The target was a transposase family protein from Gammaproteobacteria.

Target sequence: MNQLHLYNRILNLTSPWSVSAVELNEANEHILVTVSFNKAAELCCPKCSQPSHLYDVRKRKWRHLDTCQFQTFIEADIPRVICSEHGVLTLQVPWADGSSHYSRMLENHIVSLAQSTSYLTVSKQVKLVVHR

Starting minibinder sequence: SEKAKRYKRLAELFNALDRALKDFKKAKKSGKGVKKAKKNVEKQALELIDFYNEVLESEEDFARFADLMGEVIIALLRS

Modelled complex:
Amino acid sequence: MNQLHLYNRILNLTSPWSVSAVELNEANEHILVTVSFNKAAELCCPKCSQPSHLYDVRKRKWRHLDTCQFQTFIEADIPRVICSEHGVLTLQVPWADGSSHYSRMLENHIVSLAQSTSYLTVSKQVKLVVHR
Amino acid sequence: SEKAKRYKRLAELFNALDRALKDFKKAKKSGKGVKKAKKNVEKQALELIDFYNEVLESEEDFARFADLMGEVIIALLRS
């Protein structure tokens, strides 16, 4: 699947993260990019980098940059680890900050547009609800 | 200058991918040379992505990149 390879490159993903599926839904005008974590990879505490055990996985979904008329989402099962010093922590993902529901690429694009266009123009271009 | 060389190379890569995409769409309609045209789109797309990741992004270059890459992605998903 060559679109998997393209999305790996677009998101600049490296091990242990990789795109495992890209699905086009014509009826809903959605693209879903599924990113997987290599389960054989060593798990480390995101705070102190010490080896840590898997606690569980939680599915998350992020809004990403639109693909022409299609809304694009990233979805992944994100490991949580249990660290002896810091308790249960969620691993960081390469494409988003903290608890954001938006990819970093989308957030950066919105900021860039806001610096060069009107507020109303930005909301129309990215189809975001401004009152949020 | 170094900046001028990068801009020229970026323009070449945009043009090559745009041409490859047009050729792929023509090949799909005719049914001839589809596999070769698809491979060329994929090659040119990867070259643009790799070069673009090396250059400092501007808003104008990002918009062109996103639009063309979006068209490529959709064309490949529909194939």

All structures and outcomes described here were computed, not measured in the laboratory.

The first variant carried G70Q in helix 3 of the binder, where the glycine lay just within reach of target T67 and C68. It was predicted to underperform the starting design by a wide margin. No reliable bound arrangement emerged, which suggested that a glutamine was hard to accommodate so close to this target loop.

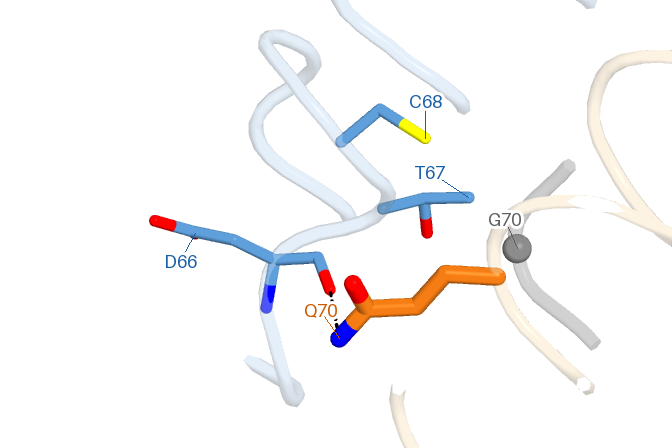
G70Q beside target D66, T67 and C68, with the old residue in gray, the new one in orange and target residues in blue. Each close-up shows one of several predicted models, with close polar atoms joined by dashes; the discussion ignores those that don't recur across predictions.

The next variant combined V41A in helix 2 with S58P in a loop of the binder. Neither original residue touched the target consistently. Predicted affinity turned out higher, and both substitutions were carried forward. The new residues made no lasting contact either, so the interface did not explain the gain. Proline can stiffen a loop, but neither substitution was tested alone.

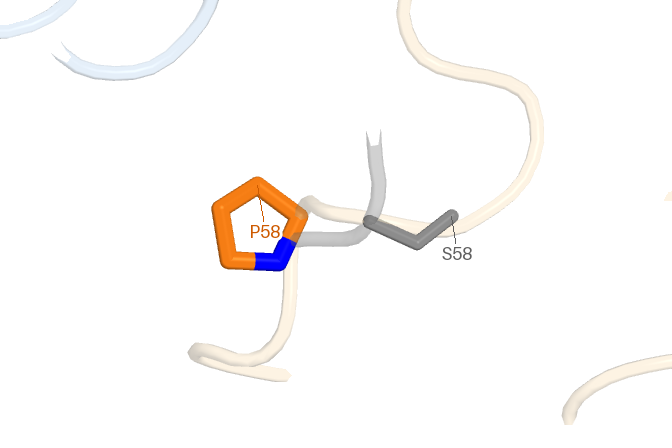
S58P, with the earlier binder superimposed on the new pose and no target residue near enough to be drawn.

E42K reversed the charge of a helix 2 glutamate that rested against target M1 and hydrogen-bonded to its backbone. The substitution hindered modelled binding. The lysine instead met and hydrogen-bonded to target N2, while binder D50 stopped packing against target R9. The new bond apparently did not make up for the lost contacts or the change in charge.

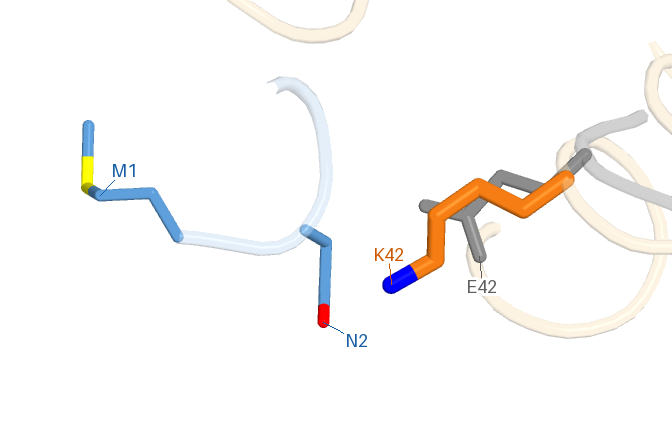
E42K near target M1 and N2.

R78I replaced the helix 3 arginine that formed a salt bridge with target E26. This variant was predicted to fall far short of the best design so far. The isoleucine lay against target L24 and F70, but the salt bridge was gone, as was the packing of binder D50 against target R9 and binder L77 against target I31. Nonpolar contact seemed a poor exchange for the charge pair.

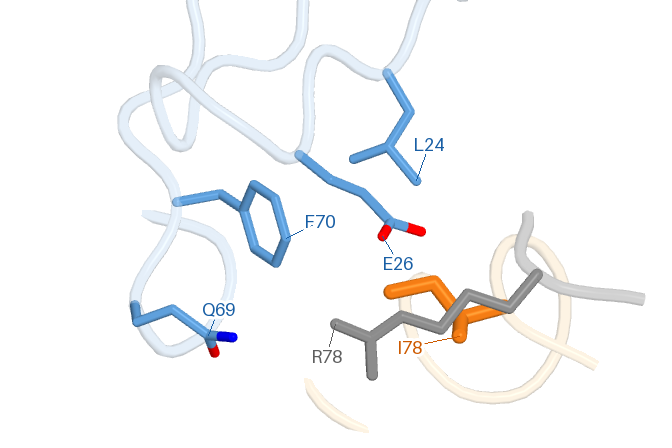
R78I among target L24, E26, Q69 and F70.

A45K and L46Y were introduced together in helix 2. Binder A45 had grazed target L6, and L46 had nestled against target M1, H5, L6 and R9. Computed affinity was much lower, and the binder could not be placed with confidence. Two larger, more polar side chains may have crowded the target helix, although their effects could not be separated.

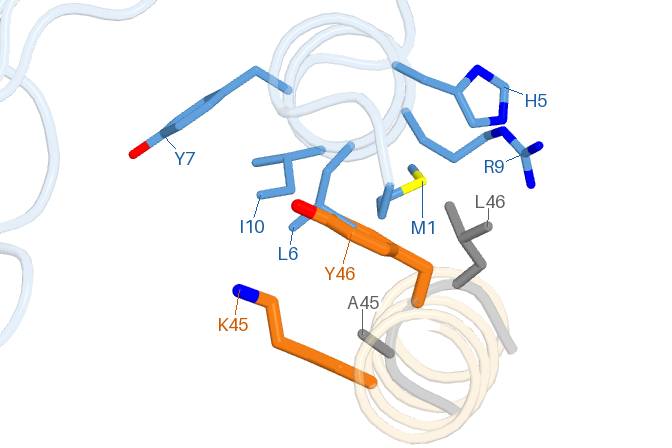
A45K and L46Y, superimposed on the earlier design's pose, with target M1, H5, L6, Y7, R9 and I10.

L46V shortened the same leucine, which spanned target M1, H5, L6 and R9. The substitution was roughly binding-neutral in the prediction and was not kept. Valine only brushed target L6 and R9, and binder D50 lost its packing against R9. The full reach of the leucine therefore appeared dispensable.

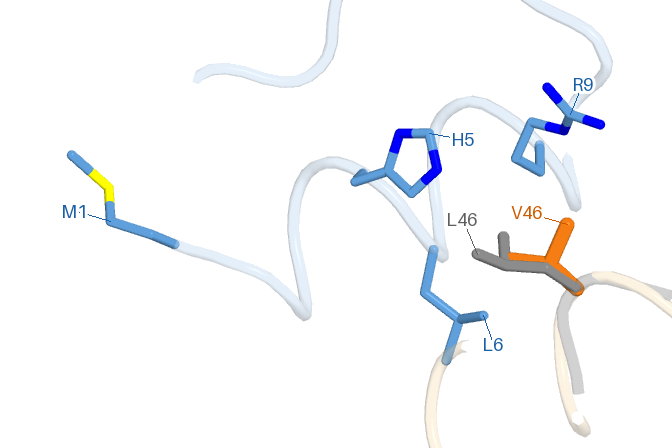
L46V facing target M1, H5, L6 and R9.

R78N put a short, neutral, polar residue in place of the binder arginine paired with target E26. The variant was predicted to bind far more weakly than the best design so far. Asparagine made only glancing contact with target L24 and E26. Since neither a nonpolar nor a polar replacement had served, the position probably depended on the length and positive charge of arginine.

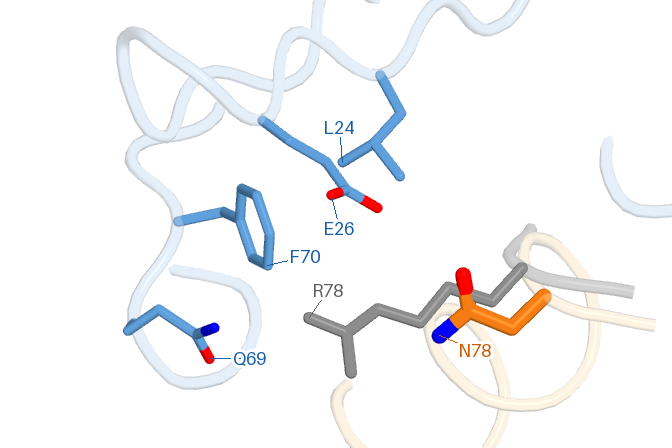
R78N among target L24, E26, Q69 and F70.

Another variant paired I49V with G70Q. Binder I49, in helix 2, had pressed against target R9 and I10, while G70 had skimmed target T67 and C68. Predicted affinity came out lower. Valine kept the same partners, and glutamine lay against target L65 and T67, hydrogen-bonding to the L65 backbone. The binder shifted: its I73 left target T67 and gained L6 and I10, its L76 reached target Q3, and its D50 lost packing against target R9. Making room for glutamine may have forced a poorer fit. The milder loss than with G70Q alone could not be credited to I49V, because V41A and S58P were now present too.

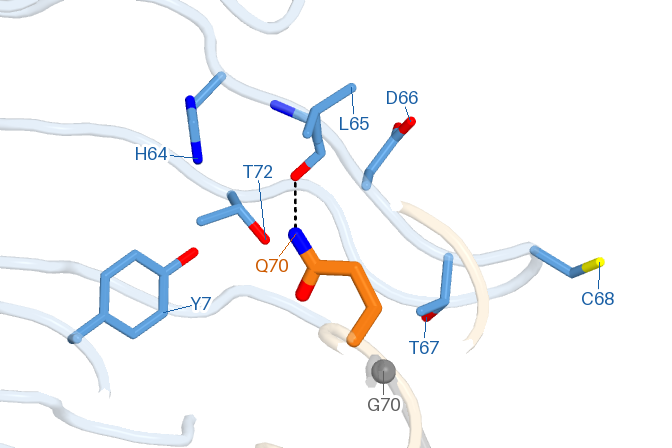
G70Q with target Y7, H64, L65, D66, T67, C68 and T72.

K38H altered a helix 2 lysine that had no persistent partner on the target. It made little difference to modelled binding and was not retained. Histidine touched and hydrogen-bonded to target N2. As the binder repositioned, its E42 also met N2, and the backbone of its L76 hydrogen-bonded to target Q3. Such bonds near a chain end may gain little over bonds to water.

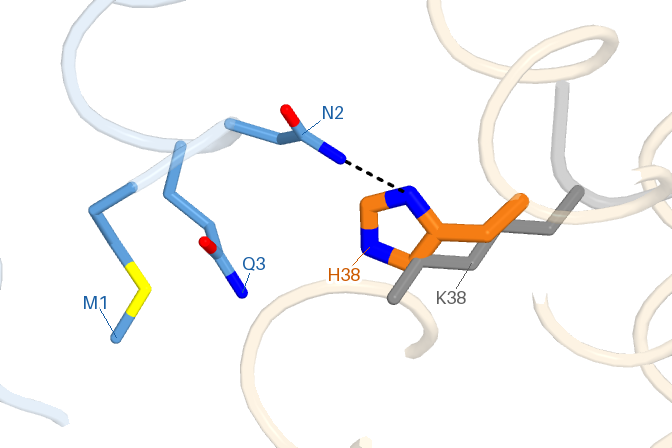
K38H near target M1, N2 and Q3.

A66I enlarged a helix 3 alanine that had made no regular contact with the target. This binder was predicted to outbind the best design so far and took its place. Isoleucine reached target L65 and H109, the residues that binder F62 had contacted in the starting design, and probably filled out a nonpolar patch. Elsewhere, binder E42 gained packing and a hydrogen bond with target N2.

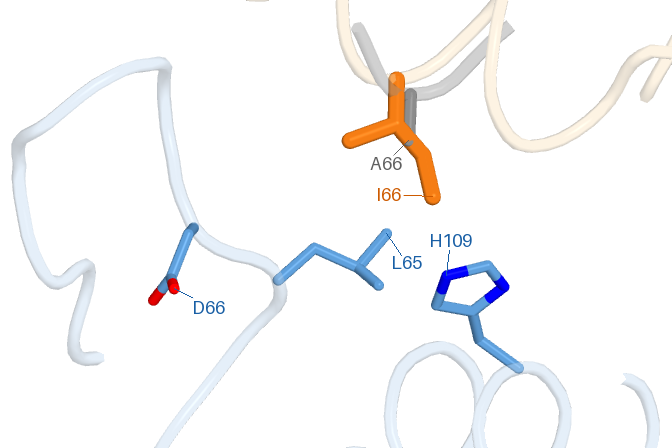
A66I beside target L65, D66 and H109.

I74L changed the branching of a helix 3 side chain seated against target T67, C68 and F70. Computed affinity was essentially unchanged, and isoleucine stayed. Leucine met the same residues, suggesting that this part of the target loop accepted either shape of a similarly sized nonpolar group.

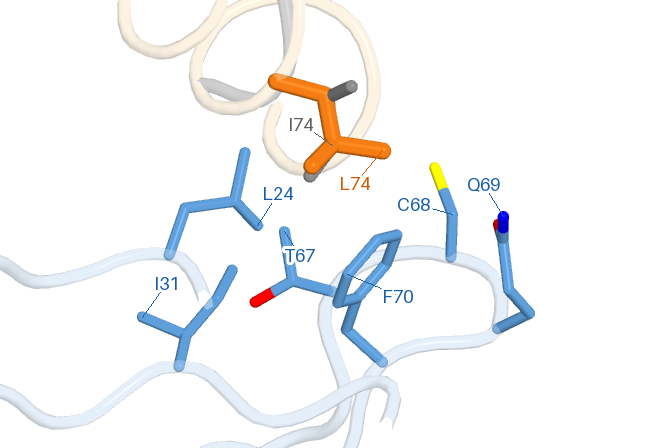
I74L with target L24, I31, T67, C68, Q69 and F70.

E71G and L77R were made together in helix 3. Binder E71 had leaned on target C68, and L77 had sat among target Q3, V22, L24 and I31. The pair severely hindered predicted binding, leaving no dependable model of the complex. Arginine would bring charge into a largely nonpolar pocket, and glycine can weaken a helix, so either could have contributed.

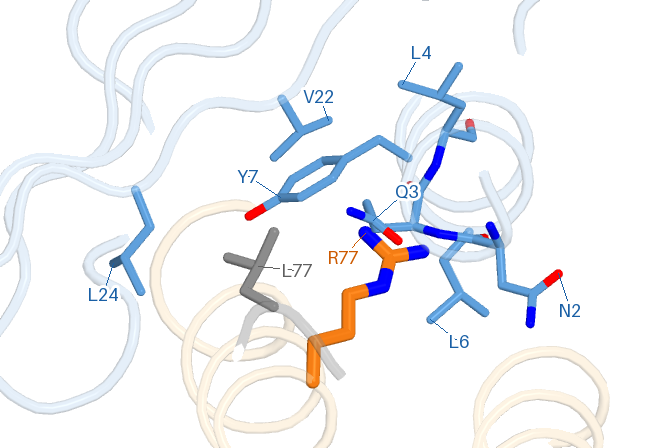
L77R, superimposed on the earlier design's pose, with target N2, Q3, L4, L6, Y7, V22 and L24.

E71Q and L77E changed the same binder positions, one beside target C68 and the other in the pocket lined by target V22, L24 and I31. The variant was predicted to underperform the best design so far by a large amount. Again no convincing bound structure was found. The pocket seemed no more hospitable to negative charge than to positive, although E71Q left that reading uncertain.

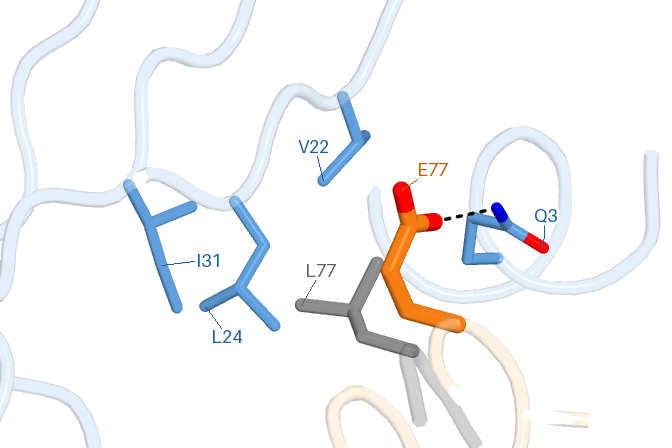
L77E with target Q3, V22, L24 and I31.

E71A, on its own, trimmed the binder glutamate that rested on target C68. Predicted affinity remained about the same, and the substitution was not adopted. Alanine scarcely reached C68, and binder L76 lost contact with target L6. The glutamate thus seemed to matter little, pointing to position 77 as the likelier cause of the two preceding losses.

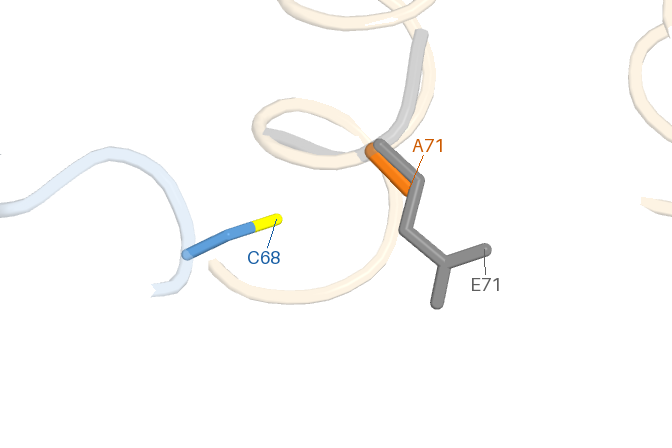
E71A next to target C68.

I49L exchanged the binder isoleucine lying against target R9 and I10 for its isomer. The substitution greatly hindered modelled binding. Leucine kept both partners, but binder N53 lost its hydrogen bond to the backbone of target R9, binder D50 its packing against R9, and binder I66 its contact with target H109. New contacts from binder I73 to target L6 and I10, and from binder L76 to target Q3, did not compensate. The shape of isoleucine, branched close to the backbone, may have held these neighbors in register.

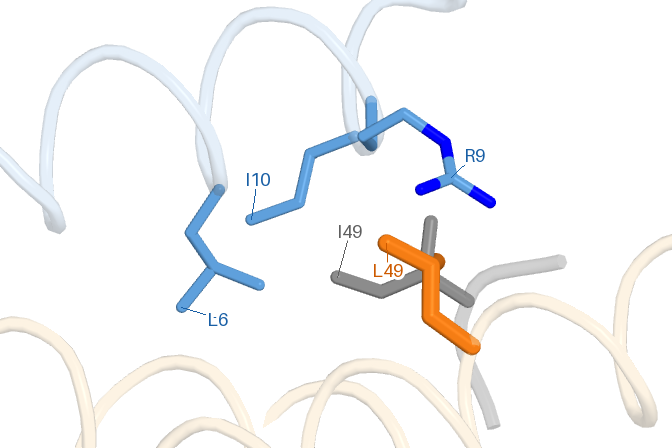
I49L facing target L6, R9 and I10.

L77K, made alone, replaced the binder leucine enclosed by target Q3, V22, L24 and I31. Computed affinity fell sharply, and the binder found no well-defined position on the target. Here a change at position 77 was sufficient for the loss. Like the arginine and glutamate variants, it fitted the high cost of burying a charge among nonpolar side chains.

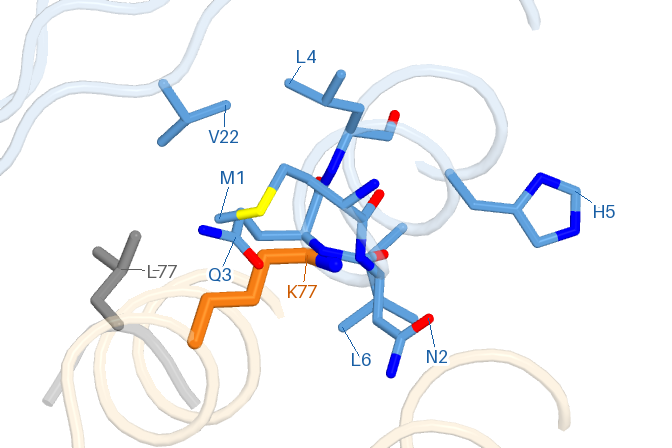
L77K, superimposed on the earlier design's pose, with target M1 through L6 and V22.

L46F placed an aromatic ring where the binder leucine now touched target H5, L6 and R9. This variant was predicted to trail far behind the best design so far. Phenylalanine kept those partners, while binder I49 gained target L6 and binder M69 gained target I10. However, binder D50, E71 and L76 lost their packing against target R9, C68 and L6, respectively. Given the tolerance for valine and the loss in the tyrosine-containing variant, the site probably had an upper limit on size.

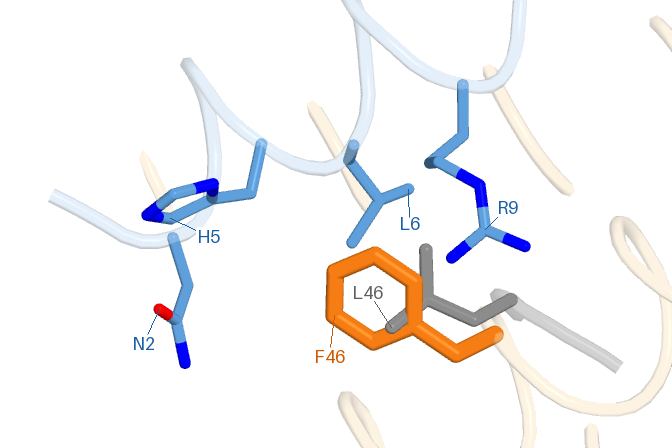
L46F facing target N2, H5, L6 and R9.

I49W introduced the largest side chain at the binder position adjoining target R9 and I10. Predicted affinity turned out far lower. Tryptophan retained target I10 but left R9 for M105. As with I49L, the hydrogen bond from binder N53 to target R9 disappeared, along with the packing of binder D50 against R9 and binder I66 against target H109. The repeated pattern suggested that shape mattered here more than nonpolar bulk.

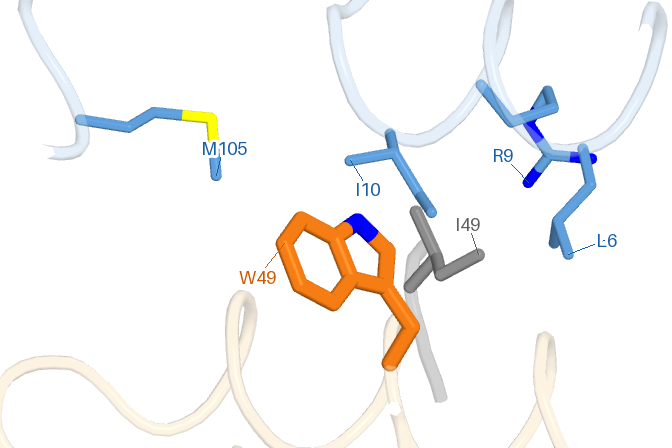
I49W with target L6, R9, I10 and M105.

L76M gave a longer, unbranched side chain to a helix 3 position that touched target L6. The substitution helped predicted binding and was kept. Methionine held on to L6 and also reached target N2. In helix 2 of the binder, K38 now met target N2, E42 hydrogen-bonded to target H5 and A45 settled against target L6, although binder E71 in helix 3 left target C68. The flexibility of methionine may have let both helices fit more closely around the start of the target chain.

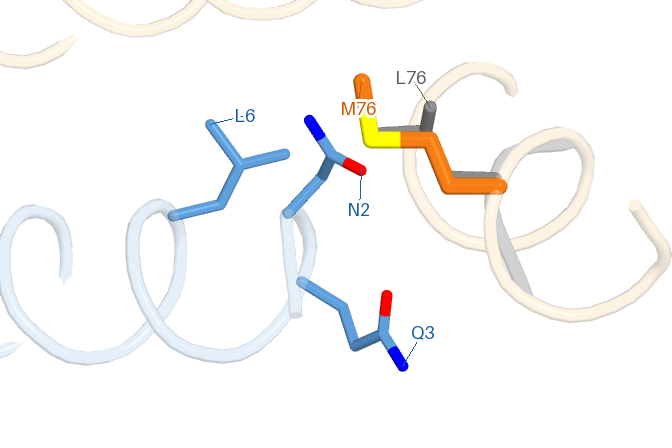
L76M beside target N2, Q3 and L6.

The best design overall carried V41A, S58P, A66I and L76M. It was predicted to bind far better than the starting design, and its interface was modelled with confidence.

Final sequence: SEKAKRYKRLAELFNALDRALKDFKKAKKSGKGVKKAKKNAEKQALELIDFYNEVLEPEEDFARFIDLMGEVIIAMLRS

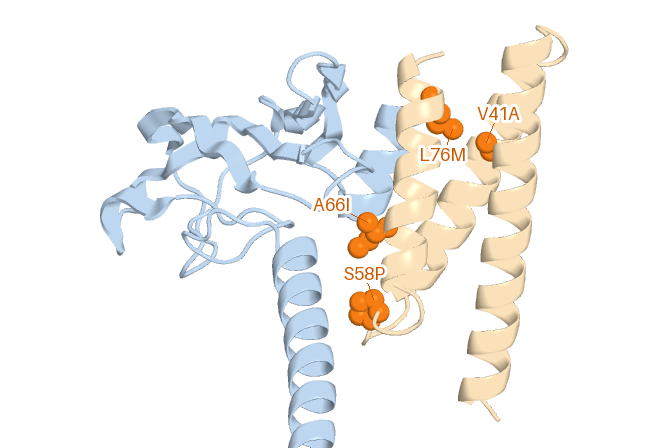
The whole final complex, with the target in pale blue, the binder in pale orange and the side chains that differ from the start as orange spheres.

Taken together, the predictions favored a binder whose helices 2 and 3 presented a closely fitted nonpolar face, supported by salt bridges. The most demanding binder positions were 49, which favored isoleucine against target R9 and I10; 77, which favored leucine in the pocket of target V22, L24 and I31; and 78, which favored arginine opposite target E26. Isoleucine at binder position 66, against target L65 and H109, and methionine at 76, against target N2 and L6, each improved predicted binding, as did V41A and S58P jointly, without steady target contact. Binder D50 and N53 made polar contacts with target R9, and binder F62, M69 and I73 extended the nonpolar face, although none of these was varied.

The predictions allowed some freedom elsewhere on the binder: lysine or histidine at 38, leucine or valine at 46, glutamate or alanine at 71, and isoleucine or leucine at 74. They disfavored charge at 77, neutral replacements at 78, leucine or tryptophan at 49, aromatic rings at 46, lysine at 42, and glutamine in place of the glycine at 70.